The site on this VHS domain-containing protein from Gammaproteobacteria posed a mixed chemical problem. A binder had to satisfy the backbone hydrogen-bonding groups of a strand, cover nonpolar side chains on a neighboring helix, and accommodate the acidic and basic residues around them. Every effect on binding reported here, like every structure, came from computation rather than experiment.

The target sequence was: MNYPHFIAIDPSSHEETSHPIAIAWSMSDGQIKTTLIQPEDDWEDWDYALEDLHGINQDTLYQRGETCWSVLREMENDLEESYLRSDDFEQVERLLGLIYEACGKELSLETGSYREEISDQALLKETQEQLYNTHLTCDDRVLLMLKAWAEANA

The starting design, a 71-residue minibinder, was: GFEEFVRRVSAEVHSSVLAKVAAFGARPADLPEGERLFRLMILLDPSRALVLDAVVRDGELVVEPTVKELN

Co-folded model of the target and the binder:
Amino acid sequence: MNYPHFIAIDPSSHEETSHPIAIAWSMSDGQIKTTLIQPEDDWEDWDYALEDLHGINQDTLYQRGETCWSVLREMENDLEESYLRSDDFEQVERLLGLIYEACGKELSLETGSYREEISDQALLKETQEQLYNTHLTCDDRVLLMLKAWAEANA
Amino acid sequence: GFEEFVRRVSAEVHSSVLAKVAAFGARPADLPEGERLFRLMILLDPSRALVLDAVVRDGELVVEPTVKELN
Repeated sequence: MNYPHFIAIDPSSHEETSHPIAIAWSMSDGQIKTTLIQPEDDWEDWDYALEDLHGINQDTLYQRGETCWSVLREMENDLEESYLRSDDFEQVERLLGLIYEACGKELSLETGSYREEISDQALLKETQEQLYNTHLTCDDRVLLMLKAWAEANA
Repeated sequence: GFEEFVRRVSAEVHSSVLAKVAAFGARPADLPEGERLFRLMILLDPSRALVLDAVVRDGELVVEPTVKELN
């Protein structure tokens, strides 16, 4: 099976000042990688109410997060094309832009909606409900989109 | 079969994460006990995923596989 690349990113808040805190992407063989992202020095945005939902405290990012450079290097090595599908592609584009900027690079990836990859309307409705009615971390959102694609193409 | 597949993928994850830790100038014993350093998931079929978590246990890097049911 040759899977599309899916991506999701968890933000520090739902504001335009947010930064990425975690990222997940899928590969053509159905593997999904996820990691925390070590904040840059000027990334100070934090929503404590959102923290209660995802369970990642800010100090964990500094202690165990991957640098933006390490994330980009690994992700670019995993991607076979420069187009990614997401549950919130506009937000993903913005947050990827911050990761690329931290590395001194211009964003070279394009994002679009995961919905474009799935023609089964009942499955899309079910998947959308799961994505929006549960508080899933980015890895579980990628898993859900990948699963939906796999079901539609079985 | 499946047990051999899990062992092979776990070994690949272990090697990859160990290399990352070494590249940062660290050893597994220098890292926090019990916290997840890395996760790889593999969609097995639409109803199941293999989850491979790399964690430090007793100063050593280990990969802990589990199967996650999906609905």

In the starting model, the binder's first strand ran along target residues G30 to T34, while its other strands and loops met the target helix bearing L143 and K147. Each round made one substitution in the incumbent, the best design up to that point, and was judged against it.

Round 1 changed F to R at position 24, in the binder's first helix, and predicted affinity increased. The phenylalanine had made no consistent contact with the target, whereas the arginine brushed target Q63, R64, G65 and E66. A flexible polar side chain plausibly suited this polar stretch better than an aromatic ring, although such light contacts did not establish a specific role for arginine. R24 was carried forward.

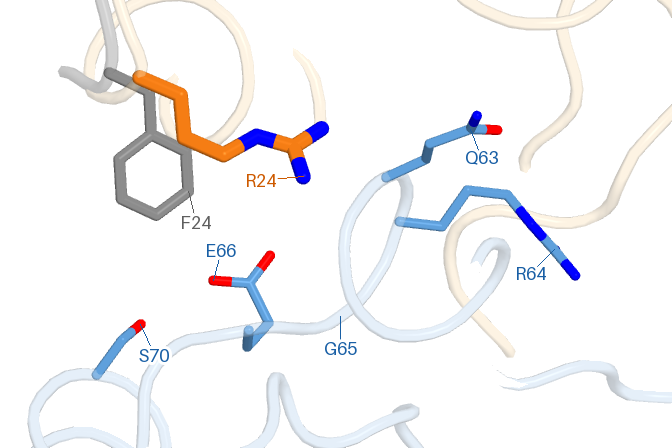
F to R at binder position 24, with the old side chain in gray, the new one in orange, and target Q63, R64, G65, E66 and S70 in blue. In every panel, a dashed line is a polar contact in that particular model; only those that persist from model to model count as bonds in the text.

In round 2, N to D at position 71, the binder's C-terminal residue, left predicted affinity about the same. The asparagine had lightly touched target Q130 and K147, and the aspartate formed a backbone hydrogen bond to K147. An acid beside a lysine might have been expected to help, but a chain end is often mobile and well solvated, which may have limited the benefit. The incumbent kept N71.

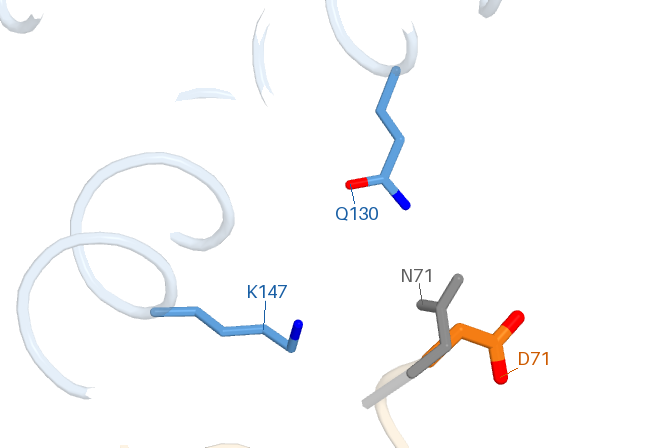
N to D at binder position 71, with target Q130 and K147.

Round 3 introduced V to M at position 9, in the first helix, and was predicted to stabilize the complex. The valine had no lasting contact with the target, while the longer methionine just reached target Q31. The gain may have reflected this added reach or methionine's greater preference for helices compared with β-branched valine. M9 joined R24 in the incumbent.

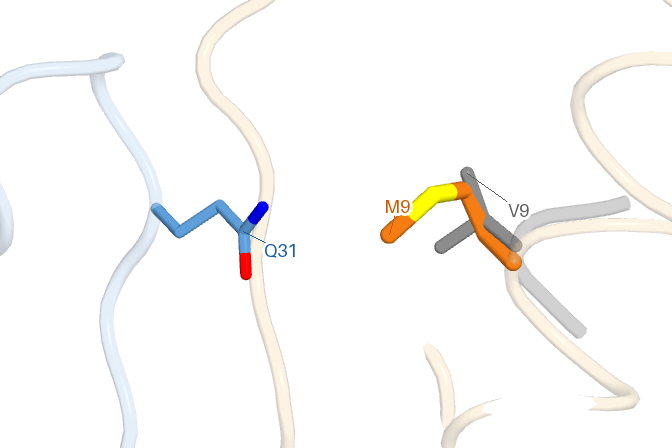
V to M at binder position 9, with target Q31.

In round 4, K to A at position 20, also in the first helix, was computed to be strongly unfavorable. The lysine had formed a salt bridge with target E74, and the alanine only grazed target E66. Farther away, binder L43 lost its contact with target Y3 and its backbone hydrogen bond with target G30, and binder A49 separated from target L143. New contacts from binder L37, L40 and I42 did not compensate. The salt bridge may therefore have helped to seat the whole binder, and K20 was retained.

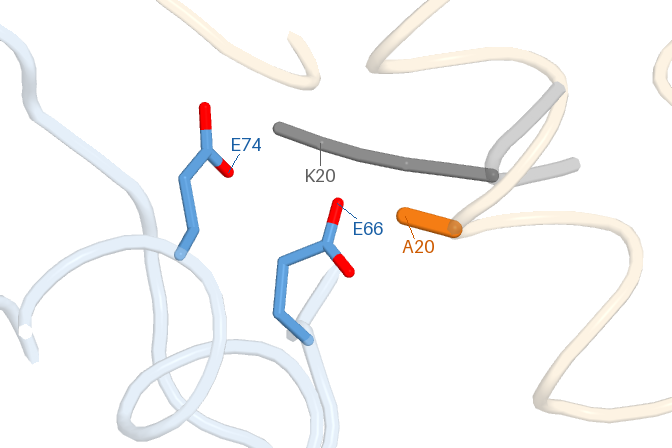
K to A at binder position 20, with target E66 and E74.

Round 5, L to R at position 40 in the first strand, made little difference to predicted affinity. The leucine had rested against target Q31; the arginine hydrogen-bonded to that residue but brought a positive charge close to target K33. Binder R24 and I42 gained contacts, while binder L37 and F38 lost packing and binder R39 lost its backbone hydrogen bond with target T34. Gains and losses apparently offset each other, and L40 stayed.

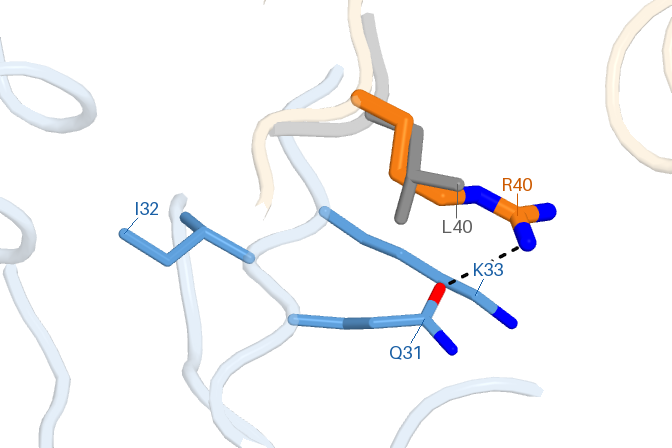
L to R at binder position 40, with target Q31, I32 and K33.

Round 6 tested K to I at position 20, and predicted affinity was lower. The isoleucine lay against target E66 but could not replace the lysine's salt bridge with target E74. The penalty was smaller than with alanine, suggesting that bulk offered partial compensation, although a hydrocarbon side chain remained a poor partner for this acidic patch. The incumbent was unchanged.

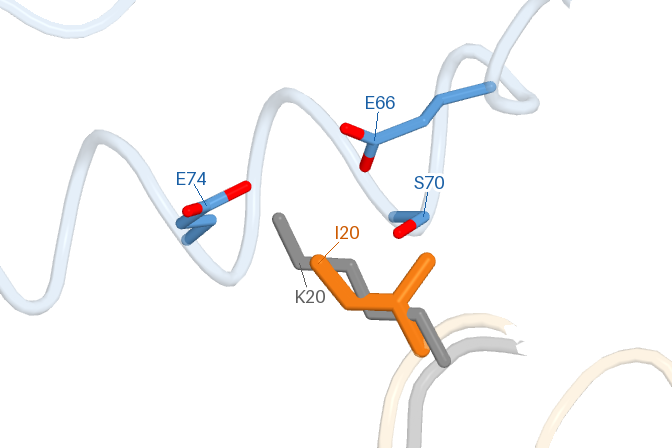
K to I at binder position 20, with target E66, S70 and E74.

In round 7, F to N at position 38, in the first strand, was computed to be favorable. The phenylalanine had leaned on target K33, whereas the asparagine made only slight contact with target T34. Binder L37 also lost its packing against target R64, and binder R39 its backbone hydrogen bond with T34. The contacts thus did not explain the improvement, though a small amide may have suited these polar surroundings better than a large ring. N38 was carried forward with M9 and R24.

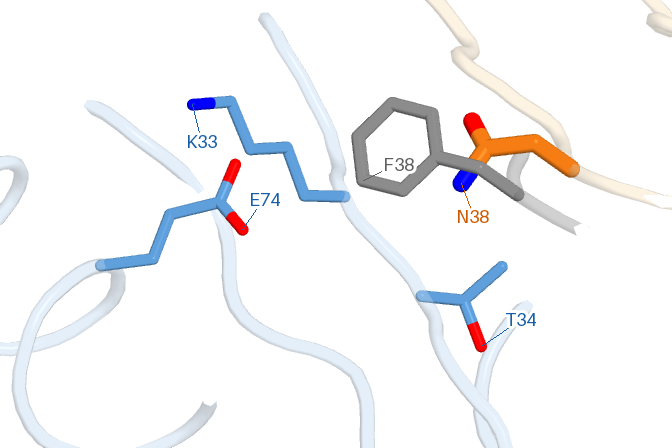
F to N at binder position 38, with target K33, T34 and E74.

Round 8 changed M to F at position 9, with no appreciable effect on predicted affinity. The ring sat more fully against target Q31 than the methionine had, yet the closer contact brought no advantage. Both residues are larger than valine and lack its β-branch, so either property could have accounted for the pattern at this position. M9 remained.

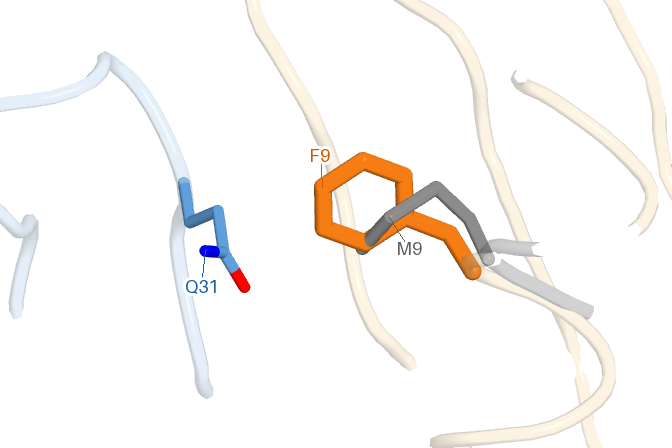
M to F at binder position 9, with target Q31.

In round 9, K to R at position 20 was predicted to be harmless but no improvement. The lysine's salt bridge with target E74 gave way to packing and a salt bridge between the arginine and target E66. Together with the alanine and isoleucine results, this suggested that the position needed a long, positively charged side chain and that either glutamate could serve as its partner. The incumbent kept K20.

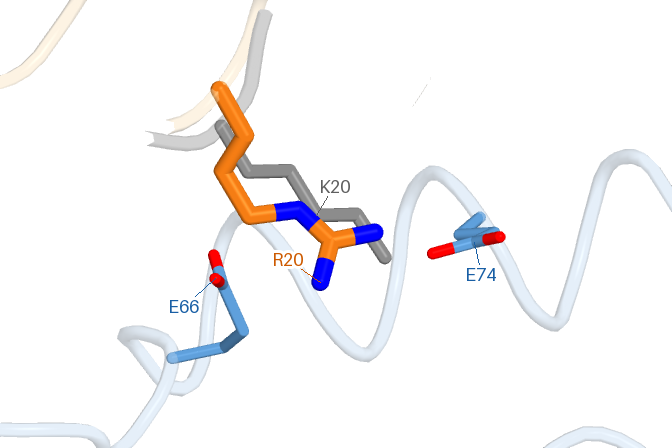
K to R at binder position 20, with target E66 and E74.

Round 10 reversed a charge with R to D at position 24, and predicted affinity was essentially unchanged. The arginine's glancing contacts with target Q63 through E66 disappeared, and the aspartate found no regular partner. Because opposite charges performed alike, the gain in round 1 probably owed more to replacing phenylalanine with a polar residue than to any interaction of the arginine. R24 stayed in place.

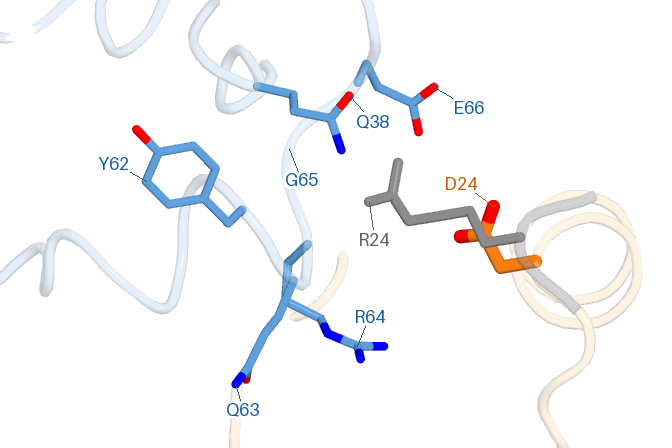
R to D at binder position 24, with target Q38, Y62, Q63, R64, G65 and E66.

In round 11, L to R at position 43, in the first strand, was predicted to destabilize the complex severely. The leucine had nestled among target Y3, L146 and K147 while its backbone hydrogen-bonded to that of target G30. With arginine, the binder could not be placed reliably on the target, so no new contacts could be assigned. A long, charged side chain was presumably incompatible with a largely nonpolar pocket bordered by a lysine. The substitution was discarded.

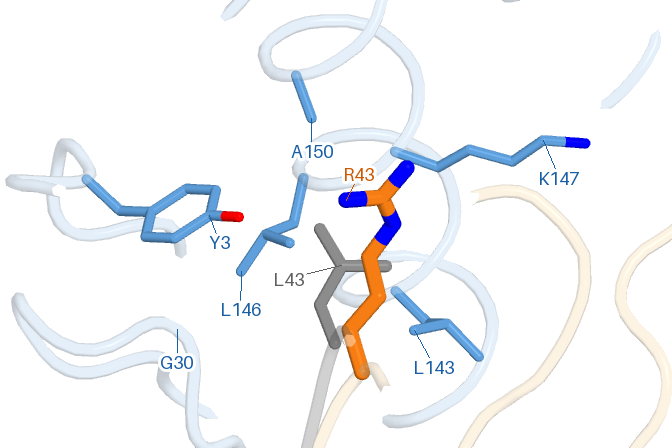
L to R at binder position 43, with target Y3, G30, L143, L146, K147 and A150.

Round 12, M to L at position 41 in the same strand, was computed to be neutral. Like the methionine, the leucine formed a backbone hydrogen bond with target I32 and fitted against I32 and target D139, although it no longer packed against target L143. Preserving the strand pairing and most of the side-chain contact appeared to be sufficient. M41 was retained.

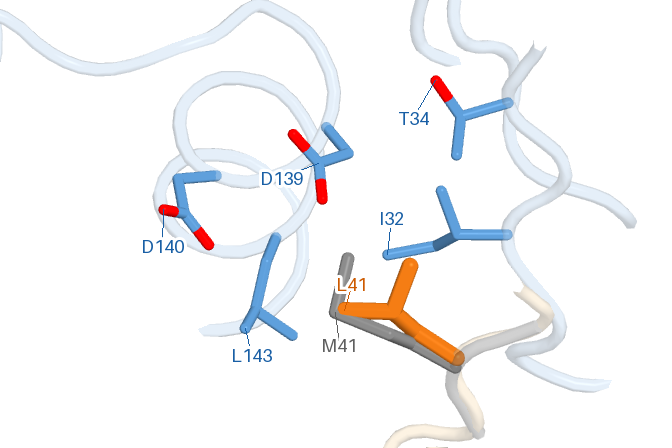
M to L at binder position 41, with target I32, T34, D139, D140 and L143.

In round 13, N to G at position 71 had little effect on predicted affinity. In the incumbent's model the asparagine hydrogen-bonded to target K147, whereas the glycine made only marginal contact with it. As with aspartate, the result implied that the terminal side chain contributed little, and N71 was kept.

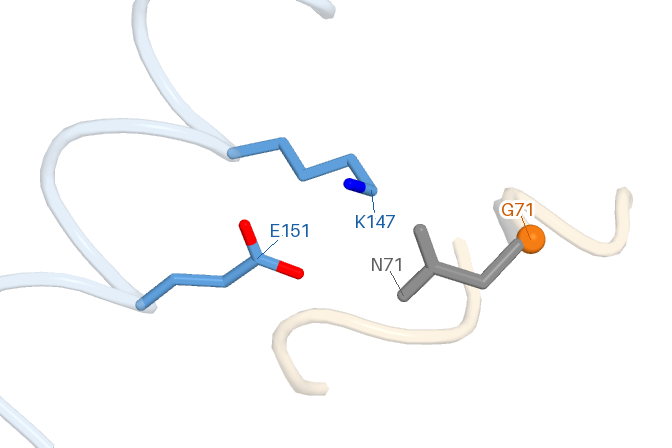
N to G at binder position 71, with target K147 and E151.

Round 14 introduced L to V at position 40, and predicted affinity held about level. The leucine's packing against target Q31 dwindled to light contact with Q31 and I32, and binder R39 lost both its contact with target T34 and its salt bridge with target D139. Binder M9 and I42, however, settled against Q31, which may have made up the difference. L40 remained in the incumbent.

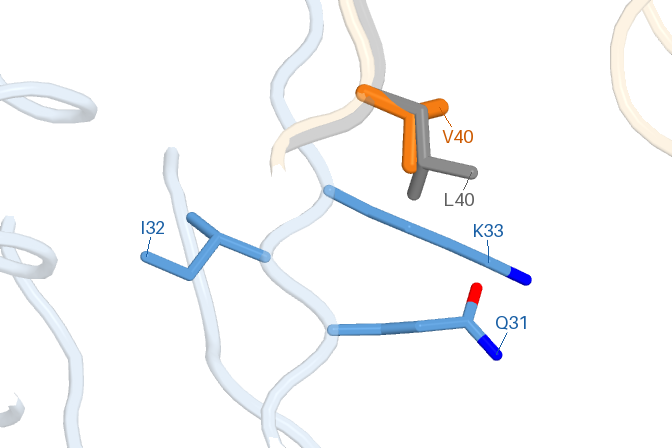
L to V at binder position 40, with target Q31, I32 and K33.

In round 15, L to V at position 43 sharply decreased predicted affinity. The valine kept the backbone hydrogen bond with target G30 and the contact with target L146, but lost the leucine's packing against target Y3 and K147. Binder A49 also came away from target L143. Nonpolar character alone was apparently insufficient here, and the pocket seemed to require the length and shape of leucine, which was retained.

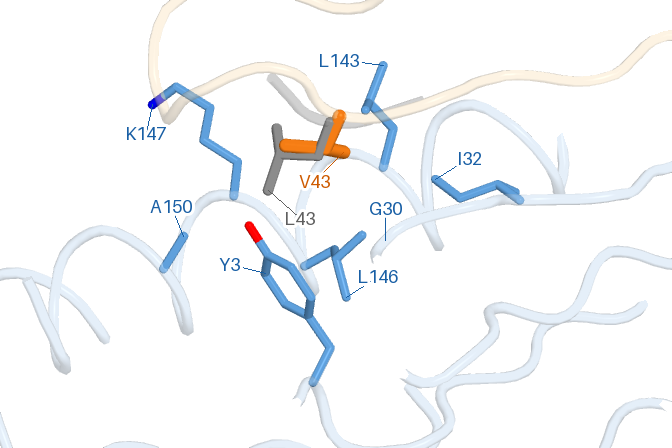
L to V at binder position 43, with target Y3, G30, I32, L143, L146, K147 and A150.

Round 16 tested I to V at position 42, in the first strand, which was predicted to be neither helpful nor harmful. Both side chains only skimmed target G30 and Q31, so the extra carbon of isoleucine appeared to add little to the interface. The incumbent kept I42.

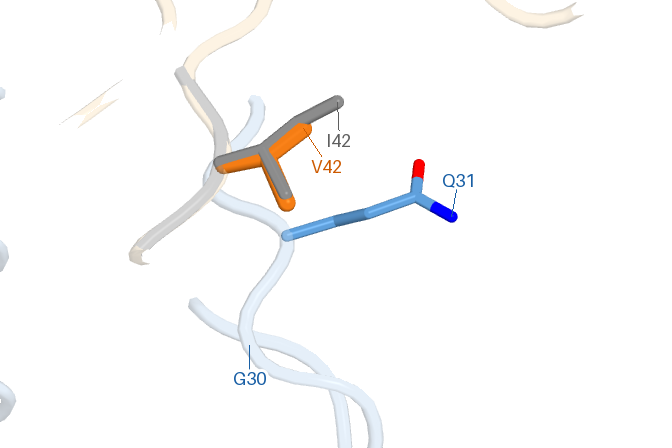
I to V at binder position 42, with target G30 and Q31.

In round 17, P to E at position 32, in the loop preceding the binder's first strand, left predicted affinity much as it was. Proline and glutamate each made only fringe contact with target R64, and no salt bridge formed between the new acid and that arginine. Binder R24 gained packing against R64 without evident benefit. The substitution was not adopted.

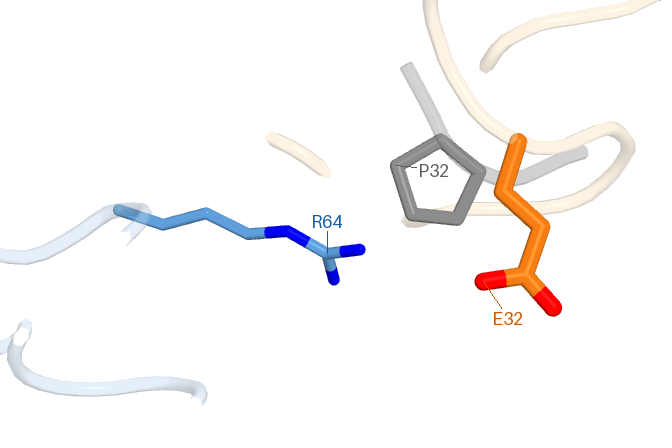
P to E at binder position 32, with target R64.

Round 18 changed I to T at position 42 and was predicted to be harmful. The threonine sat more closely against target Q31 than the isoleucine had, and binder M9 also gained packing there, so the contacts did not account for the loss. Since the similarly sized valine had been tolerated, the polar hydroxyl was the likelier cause, perhaps through a cost of desolvation or poorer packing within the binder. I42 was retained.

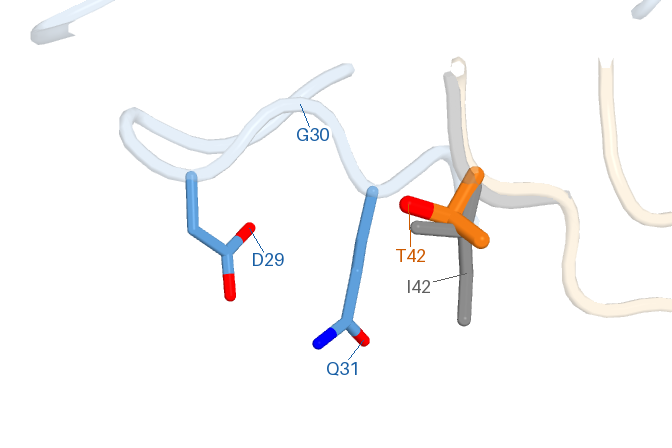
I to T at binder position 42, with target D29, G30 and Q31.

In round 19, K to E at position 68, in the third strand, produced no clear change in predicted affinity. The lysine had formed a salt bridge with target D140 and lain against target L143, while the glutamate had no persistent target contact. Binder R24 gained packing against target R64, and binder N71 a backbone hydrogen bond to target K147. Either these compensated, or the original salt bridge was worth little. The incumbent kept K68.

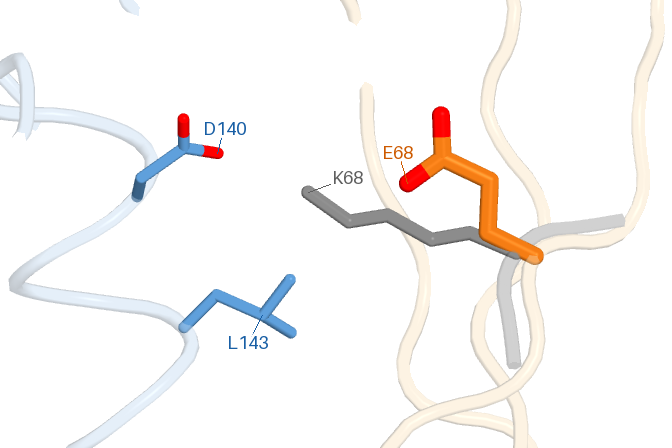
K to E at binder position 68, with target D140 and L143.

The best design overall was the incumbent established in round 7, which combined V to M at position 9, F to R at position 24 and F to N at position 38. Its predicted affinity was much higher than that of the starting design, and its interface was modelled with confidence.

Its sequence was: GFEEFVRRMSAEVHSSVLAKVAARGARPADLPEGERLNRLMILLDPSRALVLDAVVRDGELVVEPTVKELN

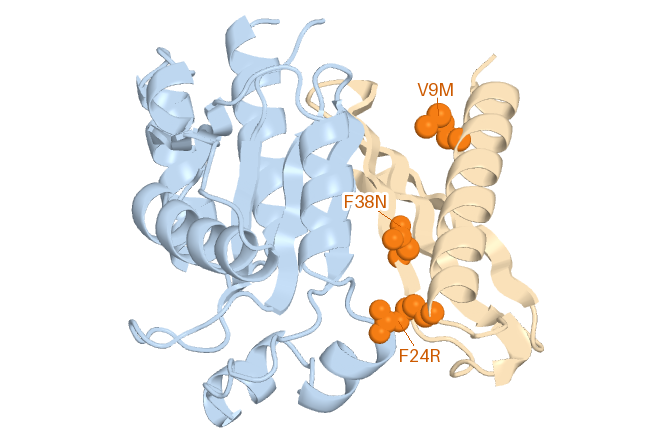
The whole final complex, with the target in pale blue, the binder in pale orange, and the side chains that differ from the start (M9, R24 and N38) as orange spheres.

Taken together, the predictions favored a binder strand that paired with the backbone of target G30 and I32 and presented nonpolar side chains at positions 41 and 43. Binder position 43 called for leucine, fitted against target Y3, L146 and K147, whereas position 41 accepted methionine or leucine. The other clear requirement was lysine or arginine at binder position 20, within reach of target E74 or E66. Binder P46, A49 and L70 covered the target helix, and binder E35 and R36 engaged target R64, but these positions were not varied and their importance remained untested.

Around this core, the predictions favored methionine or phenylalanine over valine at binder position 9, polar residues over phenylalanine at positions 24 and 38, and isoleucine or valine at position 42. Binder positions 32, 40, 68 and 71 tolerated the substitutions tried, even when a modelled hydrogen bond or salt bridge was lost. The changes to avoid, according to the predictions, were a charged or shorter side chain at position 43, loss of the positive charge at position 20, and a polar side chain such as threonine at position 42.